# Minibinder changes against a fumarylacetoacetase-like protein

The target was a bacterial fumarylacetoacetase-like C-terminal domain-containing protein: MSRPSKIVCIGRNYAEHARELGNDVPTEPLFFLKPPSSLIGDGEAIVLPPQSERVEFEGEIAVVIGKALRNASEAKALEAIAGVVALNDVTARDLQRKDSQWTRAKGYDTFCAVGTPRLGTFDFGALELVTRVNGVERQRARGSDMVFSVPFLVSYVSQVMTLEPGDLVATGTPAGVGPLAPGDVVEVEILGVSSVRNPVA

The starting binder had 83 residues: MSEEERKKKEKAERMLKRAEELLGEAIELIKSGAPKEEILKGLQKVRDVIHAMDEGNVWEPVKAVDAIDKEVDKLQAEVEASQ

This is the structural model for those sequences.
């Protein structure tokens, strides 16, 4: 199985309670890359790097690209999606706050945990994401909570760069993020569809 | 300071103030003996504000944000350890 050529991650895609948090609802997506070298699978350890004092989980619904795609409409973007997968966009939060570019904070080895994809056609709005740390629920959201729809996001990214078969697009993380400590076990699940579970070292 | 930088600074100040308000509310819940679940939800709201600031690259002193996160972590650990 070939590794993706790129992992594209969306920020600012959940704005539930924006007013209560003192924040604005975003008008366009933010996105960045995680290197494919950051990938781990189910059961592999998230390794806390010595340079960071605060590593956080970010449970996300991700889609797998099944066809090459460039400058695509939303309809073509939808056709190009091969499936969905649970993803943990692990982040060195303290480094993110220091760096003007997020490559280091998002890009450490083990910082992208990905489950087994579920191939097929999905009602993305109906998908439900849950993140648990040590069995305790920390995040829960539905795809319908997203500010930008999955086909829109894939279309938007395709206007910037060619998406290739096997590439991942992680669609953002909802409320409930928090730190990971040595000995924790974190699980990201798209209920009944895909999950990934990782010990923290 | 450009107008864009000023707006970003004002947003950072507003959101930092909101995080501090929510932290104060969570502390009042602790003092009043509120249920553990209610206290933990209040502490998570503080983290959610900080996360929104992080995603926005909002101007603000890094030390202030880090200090709030550390206080939330400490309070959460104390609450989870208590019966």
């Amino acid at each position: 199985m070939s590794r993706p050529s790129k992992i594209v991650c969306i920020g600012r895609n959940y704005a539930e309670h924006a007013r209560e948090l003192g924040n604005d609802v975003p008008t366009e997506p933010l996105f960045f890359l995680k290197p494919p070298s950051s990938l781990i699978g189910d059961g592999e350890a998230i390794v806390l790097p010595p340079q960071s004092e605060r590593v956080e989980f970010e449970g996300e619904i991700a889609v797998v690209i099944g066809k090459a795609l460039r400058n695509a409409s939303e309809a073509k973007a939808l056709e190009a999606i091969a499936g969905v997968v649970a993803l943990n966009d692990v982040t060195a939060r303290d480094l993110q706050r220091k760096d003007s570019q997020w490559t280091r904070a998002k890009g450490y080895d083990t910082f992208c945990a990905v489950g087994t994809p579920r191939l097929g056609t999905f009602d993305f709005g109906a998908l439900e994401l849950v993140t648990r740390v040590n069995g305790v629920e920390r995040q829960r959201a539905r795809g319908s909570d997203m500010v930008f729809s999955v086909p829109f996001l894939v279309s938007y990214v395709s206007q910037v760069m060619t998406l290739e078969p096997g590439d991942l697009v992680a669609t953002g993380t909802p409320a409930g993020v928090g730190p990971l400590a040595p000995g924790d076990v974190v699980e990201v699940e798209i209920l009944g569809v895909s999950s990934v579970r990782n010990p923290v070292a | 300071m450009s107008e864009e930088e000023r707006k970003k600074k004002e947003k950072a100040e507003r959101m930092l103030k909101r995080a501090e308000e929510l932290l104060g509310e969570a502390i009042e819940l602790i003092k009043s003996g509120a249920p553990k679940e209610e206290i933990l939800k209040g502490l998570q709201k503080v983290r959610d504000v900080i996360h929104a600031m992080d995603e926005g690259n909002v101007w603000e002193p890094v030390k202030a944000v880090d200090a709030i996160d550390k206080e939330v972590d400490k309070l959460q650990a104390e609450v989870e350890a208590s019966q």

On one side of the site, the target presented Glu20, Leu21 and Asn23 near a loop running from Thr173 to Pro179. The other side was rich in arginine, with Arg54, Arg93 and Arg97. The binder's second helix spanned both, flanked by its first and third helices. All structures and binding outcomes here came from computation, and none was measured.

## The arginine-rich side and the Leu21 edge

The first mutant was D66E/K70R. Binder Asp66 had formed a salt bridge with target Arg97, while Lys70 had only grazed target Glu53. The pair yielded a tighter predicted binder and became the working design. Glu66 merely brushed target Asp94 and Arg97, and Arg70 had no lasting partner, so the contacts did not explain the gain.

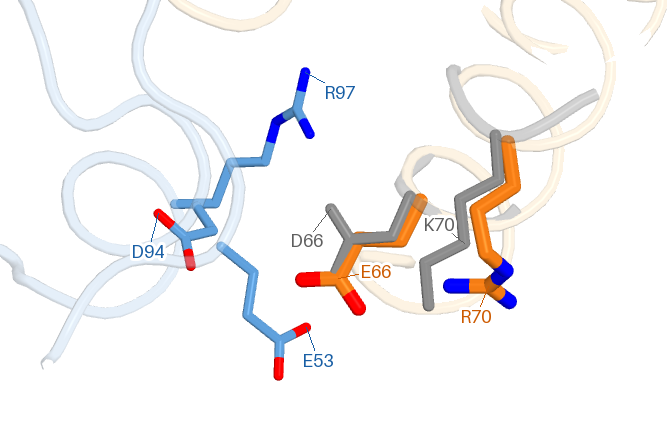
D66E/K70R near target Glu53, Asp94 and Arg97, with old side chains gray, new ones orange and target residues blue. In every panel, a dashed line is a polar contact in that particular model; the text follows the consensus of the predictions, so the two can differ.

D54E/D69I changed two binder aspartates: Asp54 had bridged to target Arg93 and Arg97, and Asp69 to target Arg54 and Arg97. Predicted binding deteriorated against the working design. Glu54 kept only the Arg97 bridge, and Ile69 simply rested against Arg54. Lost charge pairing was the likely cost, though either change could have been responsible.

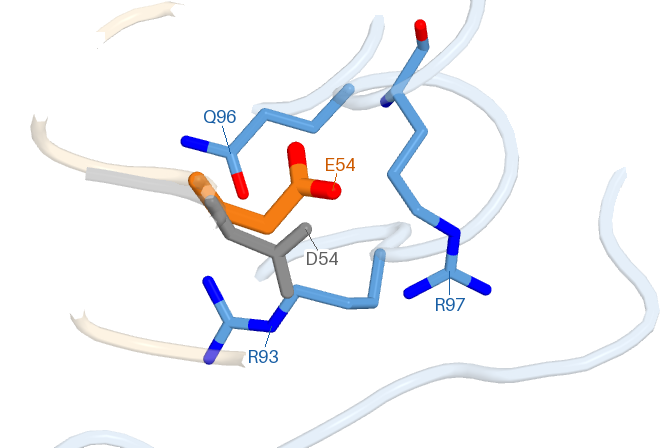
D54E beside target Arg93, Gln96 and Arg97.

R14F/D54W replaced binder Arg14, which had hydrogen-bonded to the target's Gly22 backbone, along with the bridging Asp54. The modelled complex suggested looser binding. Phe14 lay against target Leu21 and Gly22, and Trp54 against Arg93 and Arg97, while binder Lys11 lost its hydrogen bond to target Asn23. Aromatic packing apparently did not repay the lost polar interactions.

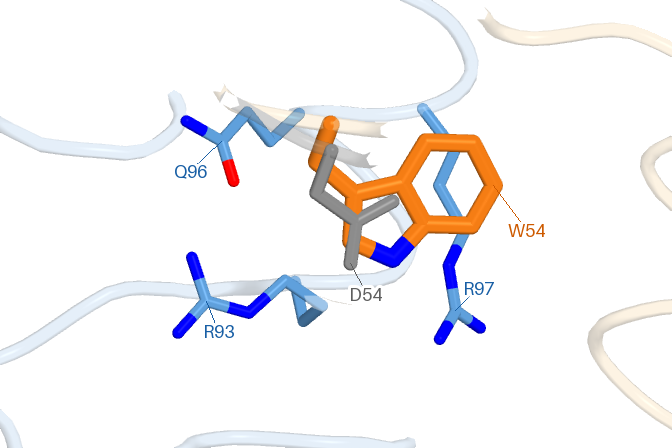
D54W with target Arg93, Gln96 and Arg97.

Next came R18G/D73Y. Binder Arg18 had touched target Leu21 and hydrogen-bonded to the Glu20 backbone, and Asp73 had paired with target Arg54. Predicted binding fell sharply. Gly18 hardly reached Leu21, and Tyr73 leaned on target Arg54 and Pro179 without a salt bridge. Binder Lys45 also lost its bridge to Glu20. Both flanks probably suffered, and glycine may also have destabilized the helix.

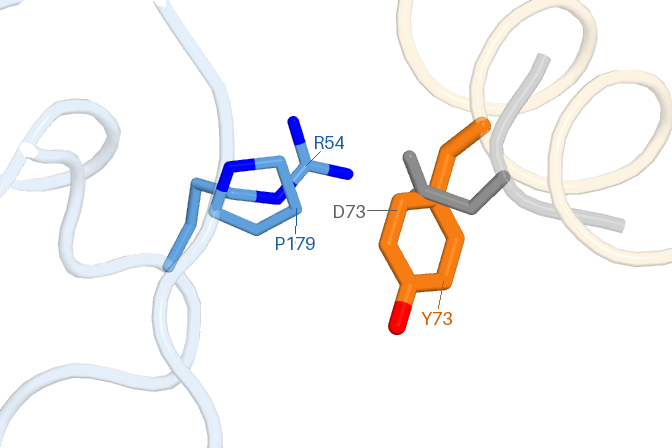
D73Y next to target Arg54 and Pro179.

In A52T/V62D, the binder's old Ala52 had sat against target Asn23, and Val62 against target Arg97. This mutant was predicted to bind about as tightly as the working design and was not kept. Thr52 added a hydrogen bond to Asn23, but Asp62 found no stable partner, and the first helix lost contacts with target Gly22 and Asn23. Gains and losses may have cancelled.

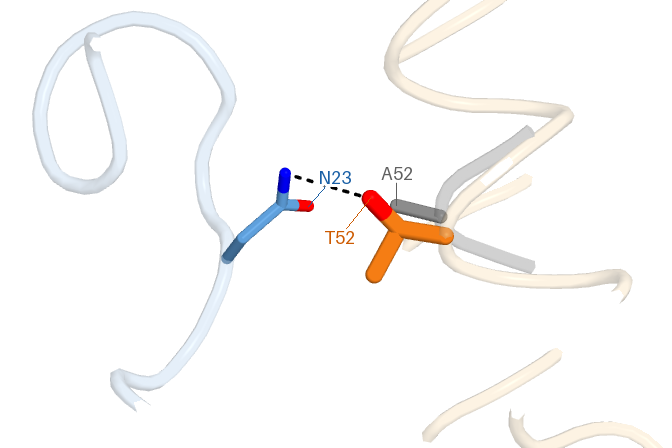
A52T beside target Asn23.

R14N/D69W altered binder Arg14, with its bond to the target's Gly22 backbone, and Asp69, with its bridges to target Arg54 and Arg97. In the model, it engaged the target far less strongly than the working design. Asn14 made no steady contact, Trp69 lay on target Arg54 and Asp94, and binder Asp54 lost its bridge to target Arg93. As with isoleucine, removing the charge between two arginines plausibly hurt, although Asn14 could have contributed.

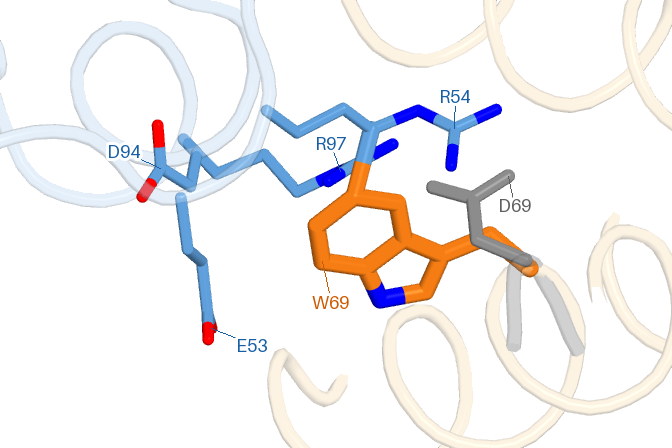
D69W among target Glu53, Arg54, Asp94 and Arg97.

## The central helix and the loop after it

E55Q/E60I removed two binder acids. Glu55 had packed against target Arg12 and hydrogen-bonded to its backbone, while Glu60, in the loop, had no regular partner. The result was a tighter predicted binder, which became the working design. Gln55 kept the packing without the hydrogen bond, and Ile60 lightly touched target Arg97. These contacts offered no clear reason for the improvement.

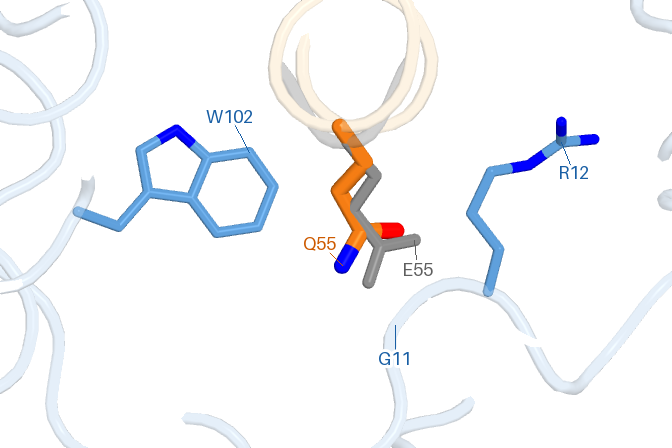
E55Q near target Gly11, Arg12 and Trp102.

In I50L/D54A, binder Ile50 had only skimmed target Arg97, whereas Asp54 had bridged to both Arg93 and Arg97. Computed binding held roughly steady, and the working design stayed as it was. Leu50 behaved much like isoleucine, Ala54 made only faint contacts, and binder His51 gained packing against target Arg93. The Asp54 bridges therefore seemed dispensable in this background, unless Leu50 or the new packing compensated.

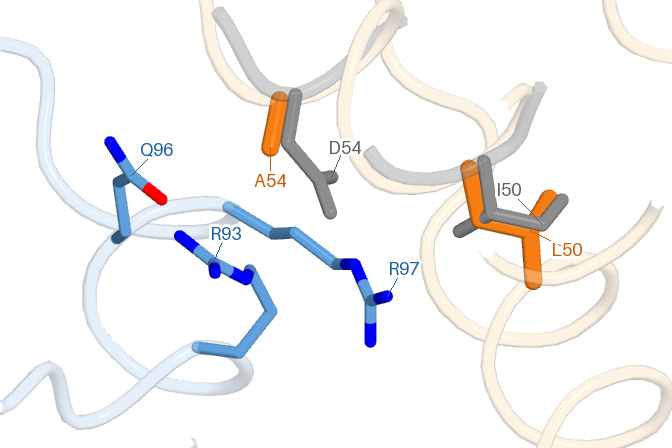
I50L/D54A with target Arg93, Gln96 and Arg97.

D48W/Q55E followed. Binder Asp48 had touched target Leu21 and Ala175 and hydrogen-bonded to the Gly176 backbone, and Gln55 had rested on target Arg12. The modelled complex pointed to tighter binding, and both changes were carried forward.

Trp48 nestled against target Tyr14, Leu21, Pro174 and Ala175 and hydrogen-bonded to the Glu16 backbone. The restored Glu55 now bridged to target Arg93 and Lys106, hydrogen-bonded to Gln96 and touched Arg12 and Trp102. A large ring probably suited the mostly nonpolar patch, and an acid its basic neighbours, but this mutant could not separate the two effects.

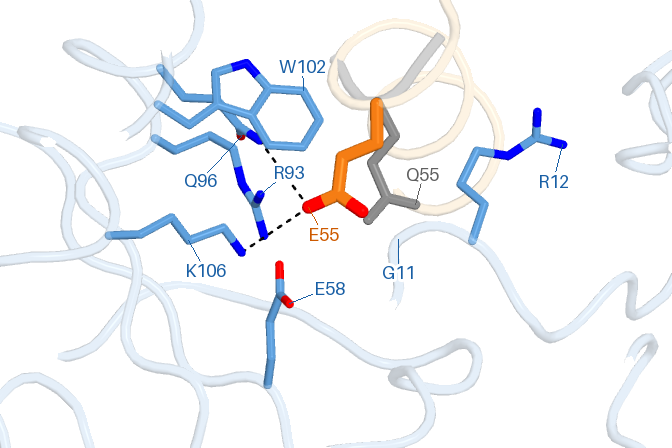
Q55E among target Arg12, Glu58, Arg93, Gln96, Trp102 and Lys106.

W48D/R70K returned two binder positions to their starting residues. Trp48 had covered that nonpolar patch, and Arg70 had lacked a consistent contact. Predicted binding went down. Asp48 touched target Ala175 and bonded to the Gly176 backbone again, while binder Leu22 and Lys45 came away from target Leu21. Since Lys70 also had no steady partner, losing the tryptophan was the likelier cause.

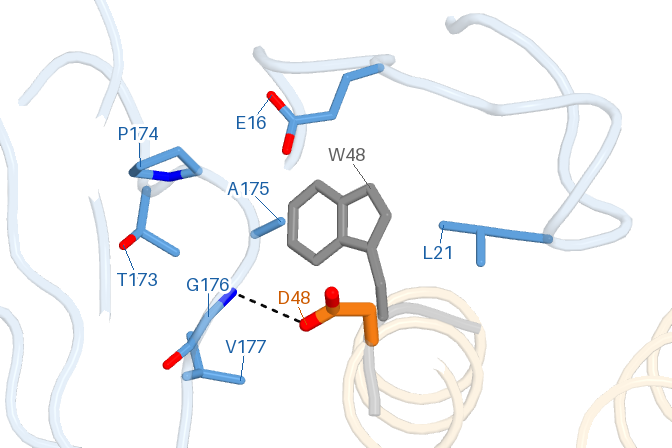
W48D near target Glu16, Leu21 and the Thr173 to Val177 stretch.

D54A/E55M changed adjacent binder acids that between them had bridged to target Arg93, Arg97 and Lys106. This mutant was predicted to bind far less tightly than the working design. Ala54 just reached target Trp102, and Met55 kept only the packing on target Arg12. Because Ala54 had been tolerated earlier, suspicion fell on Met55 or the combination. Charge alone was an incomplete explanation, as the earlier Ala54/Gln55 mutant had also lacked both acids.

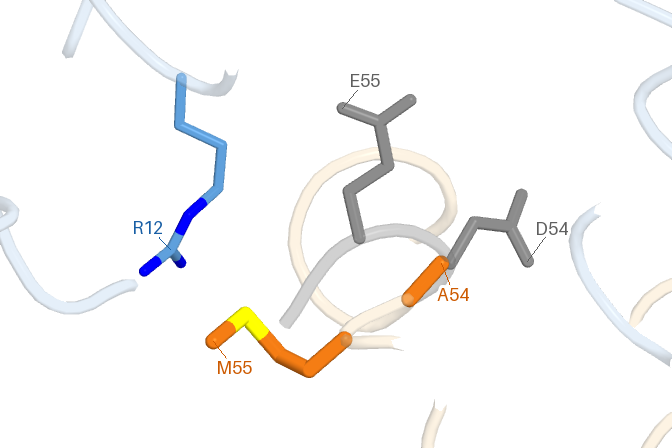
D54A/E55M near target Arg12, with the old binder laid onto the new pose.

## The flanking helices and their central neighbours

In R18M/D73Y, binder Arg18 had supplied a hydrogen bond to the target's Glu20 backbone, and Asp73 a salt bridge to target Arg54. The mutant engaged the target far less strongly in the model. Met18 lay against target Glu20 and Leu21, while Tyr73 touched target Arg54, Gly178 and Pro179 and hydrogen-bonded to Glu56. The new contacts apparently could not replace the old polar ones. As in R18G/D73Y, the two positions' shares remained unresolved.

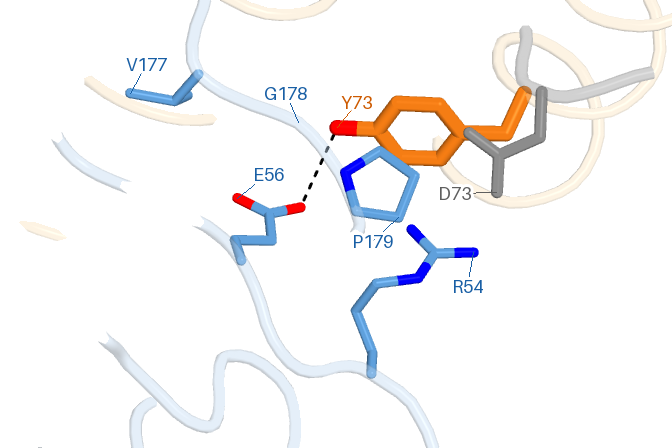
D73Y with target Arg54, Glu56, Val177, Gly178 and Pro179.

I60Y/D69E changed binder Ile60, which by now packed against target Arg97, and Asp69, still bridging to target Arg54 and Arg97. It yielded a looser predicted binder. Glu69 kept both bridges, but Tyr60 had no lasting contact, and binder Glu55 lost its links to target Arg93 and Gln96. The lost loop packing, or a small shift forced by the longer acid, may have been to blame.

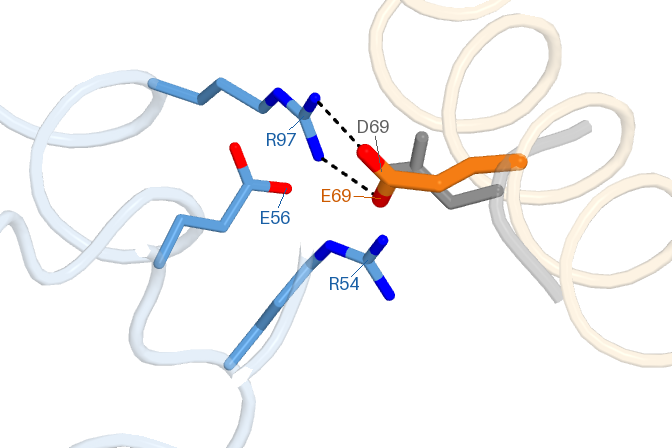
D69E beside target Arg54, Glu56 and Arg97.

In L22A/H51R, binder Leu22 had rested on target Leu21, and His51 on target Val177. Computed binding worsened relative to the working design. Ala22 no longer held Leu21, and neither did binder Trp48. Arg51 gained a salt bridge to target Glu56 but sat close to target Arg54, Arg93 and Arg97. Charge repulsion and poorer cover of Leu21 were both plausible costs.

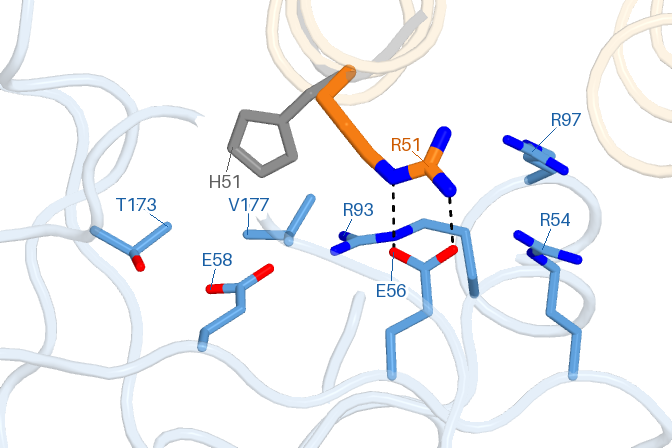
H51R among target Arg54, Glu56, Arg93, Arg97 and Val177.

R18I/D54E replaced binder Arg18, bonded to the target's Glu20 backbone, and Asp54, paired with target Arg93 and Arg97. The modelled complex indicated looser binding. Ile18 only grazed target Glu20 and Leu21, Glu54 held Arg97 alone, and binder Leu22, Lys45 and Trp48 all lost their packing on Leu21. Disturbance around that leucine probably contributed, though the longer side chain at position 54 could also have mattered.

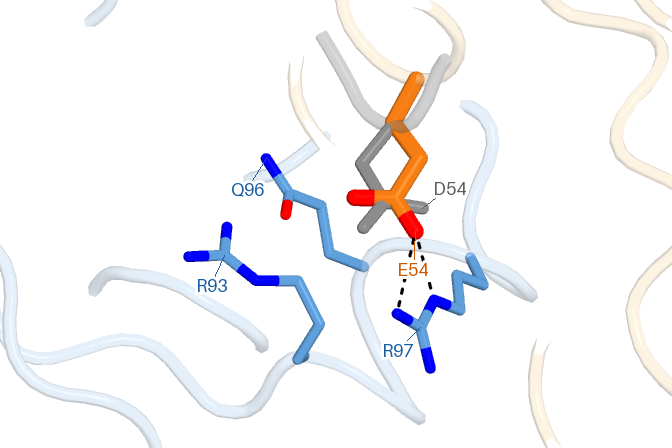
D54E near target Arg93, Gln96 and Arg97.

## The interface as a whole

The best design emerged from the D48W/Q55E mutant and was predicted to bind far better than the start. With position 55 back to glutamate, its net changes were D48W/E60I/D66E/K70R.

Its sequence was: MSEEERKKKEKAERMLKRAEELLGEAIELIKSGAPKEEILKGLQKVRWVIHAMDEGNVWIPVKAVEAIDREVDKLQAEVEASQ

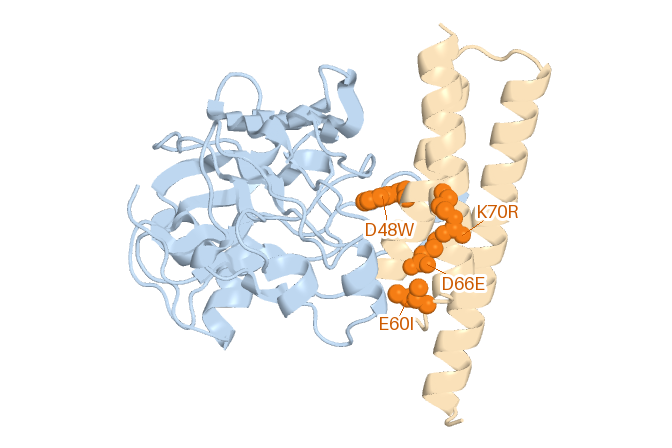
The final complex, with the target pale blue, the binder pale orange and side chains that differ from the start as orange spheres.

The predictions favored a large aromatic residue at binder position 48, where tryptophan covered target Tyr14, Leu21, Pro174 and Ala175, with binder Leu22, Lys45 and Val49 also surrounding Leu21. Toward the target's basic side, they favored glutamate at binder position 55, aspartates at 69 and 73, and isoleucine at 60 against target Arg97. At the opposite edge, they favored keeping binder Arg18 on the target's Glu20 backbone. At binder position 54, aspartate served and alanine was tolerated once, while every mutant with a larger residue fared worse.

The predictions argued against bulky uncharged residues at binder positions 69 and 73, methionine at 55, arginine at 51 among the target's own arginines, and changes that uncovered target Leu21. Because every mutant carried two changes, each of these single-position preferences remained an inference, with Trp48 the best supported.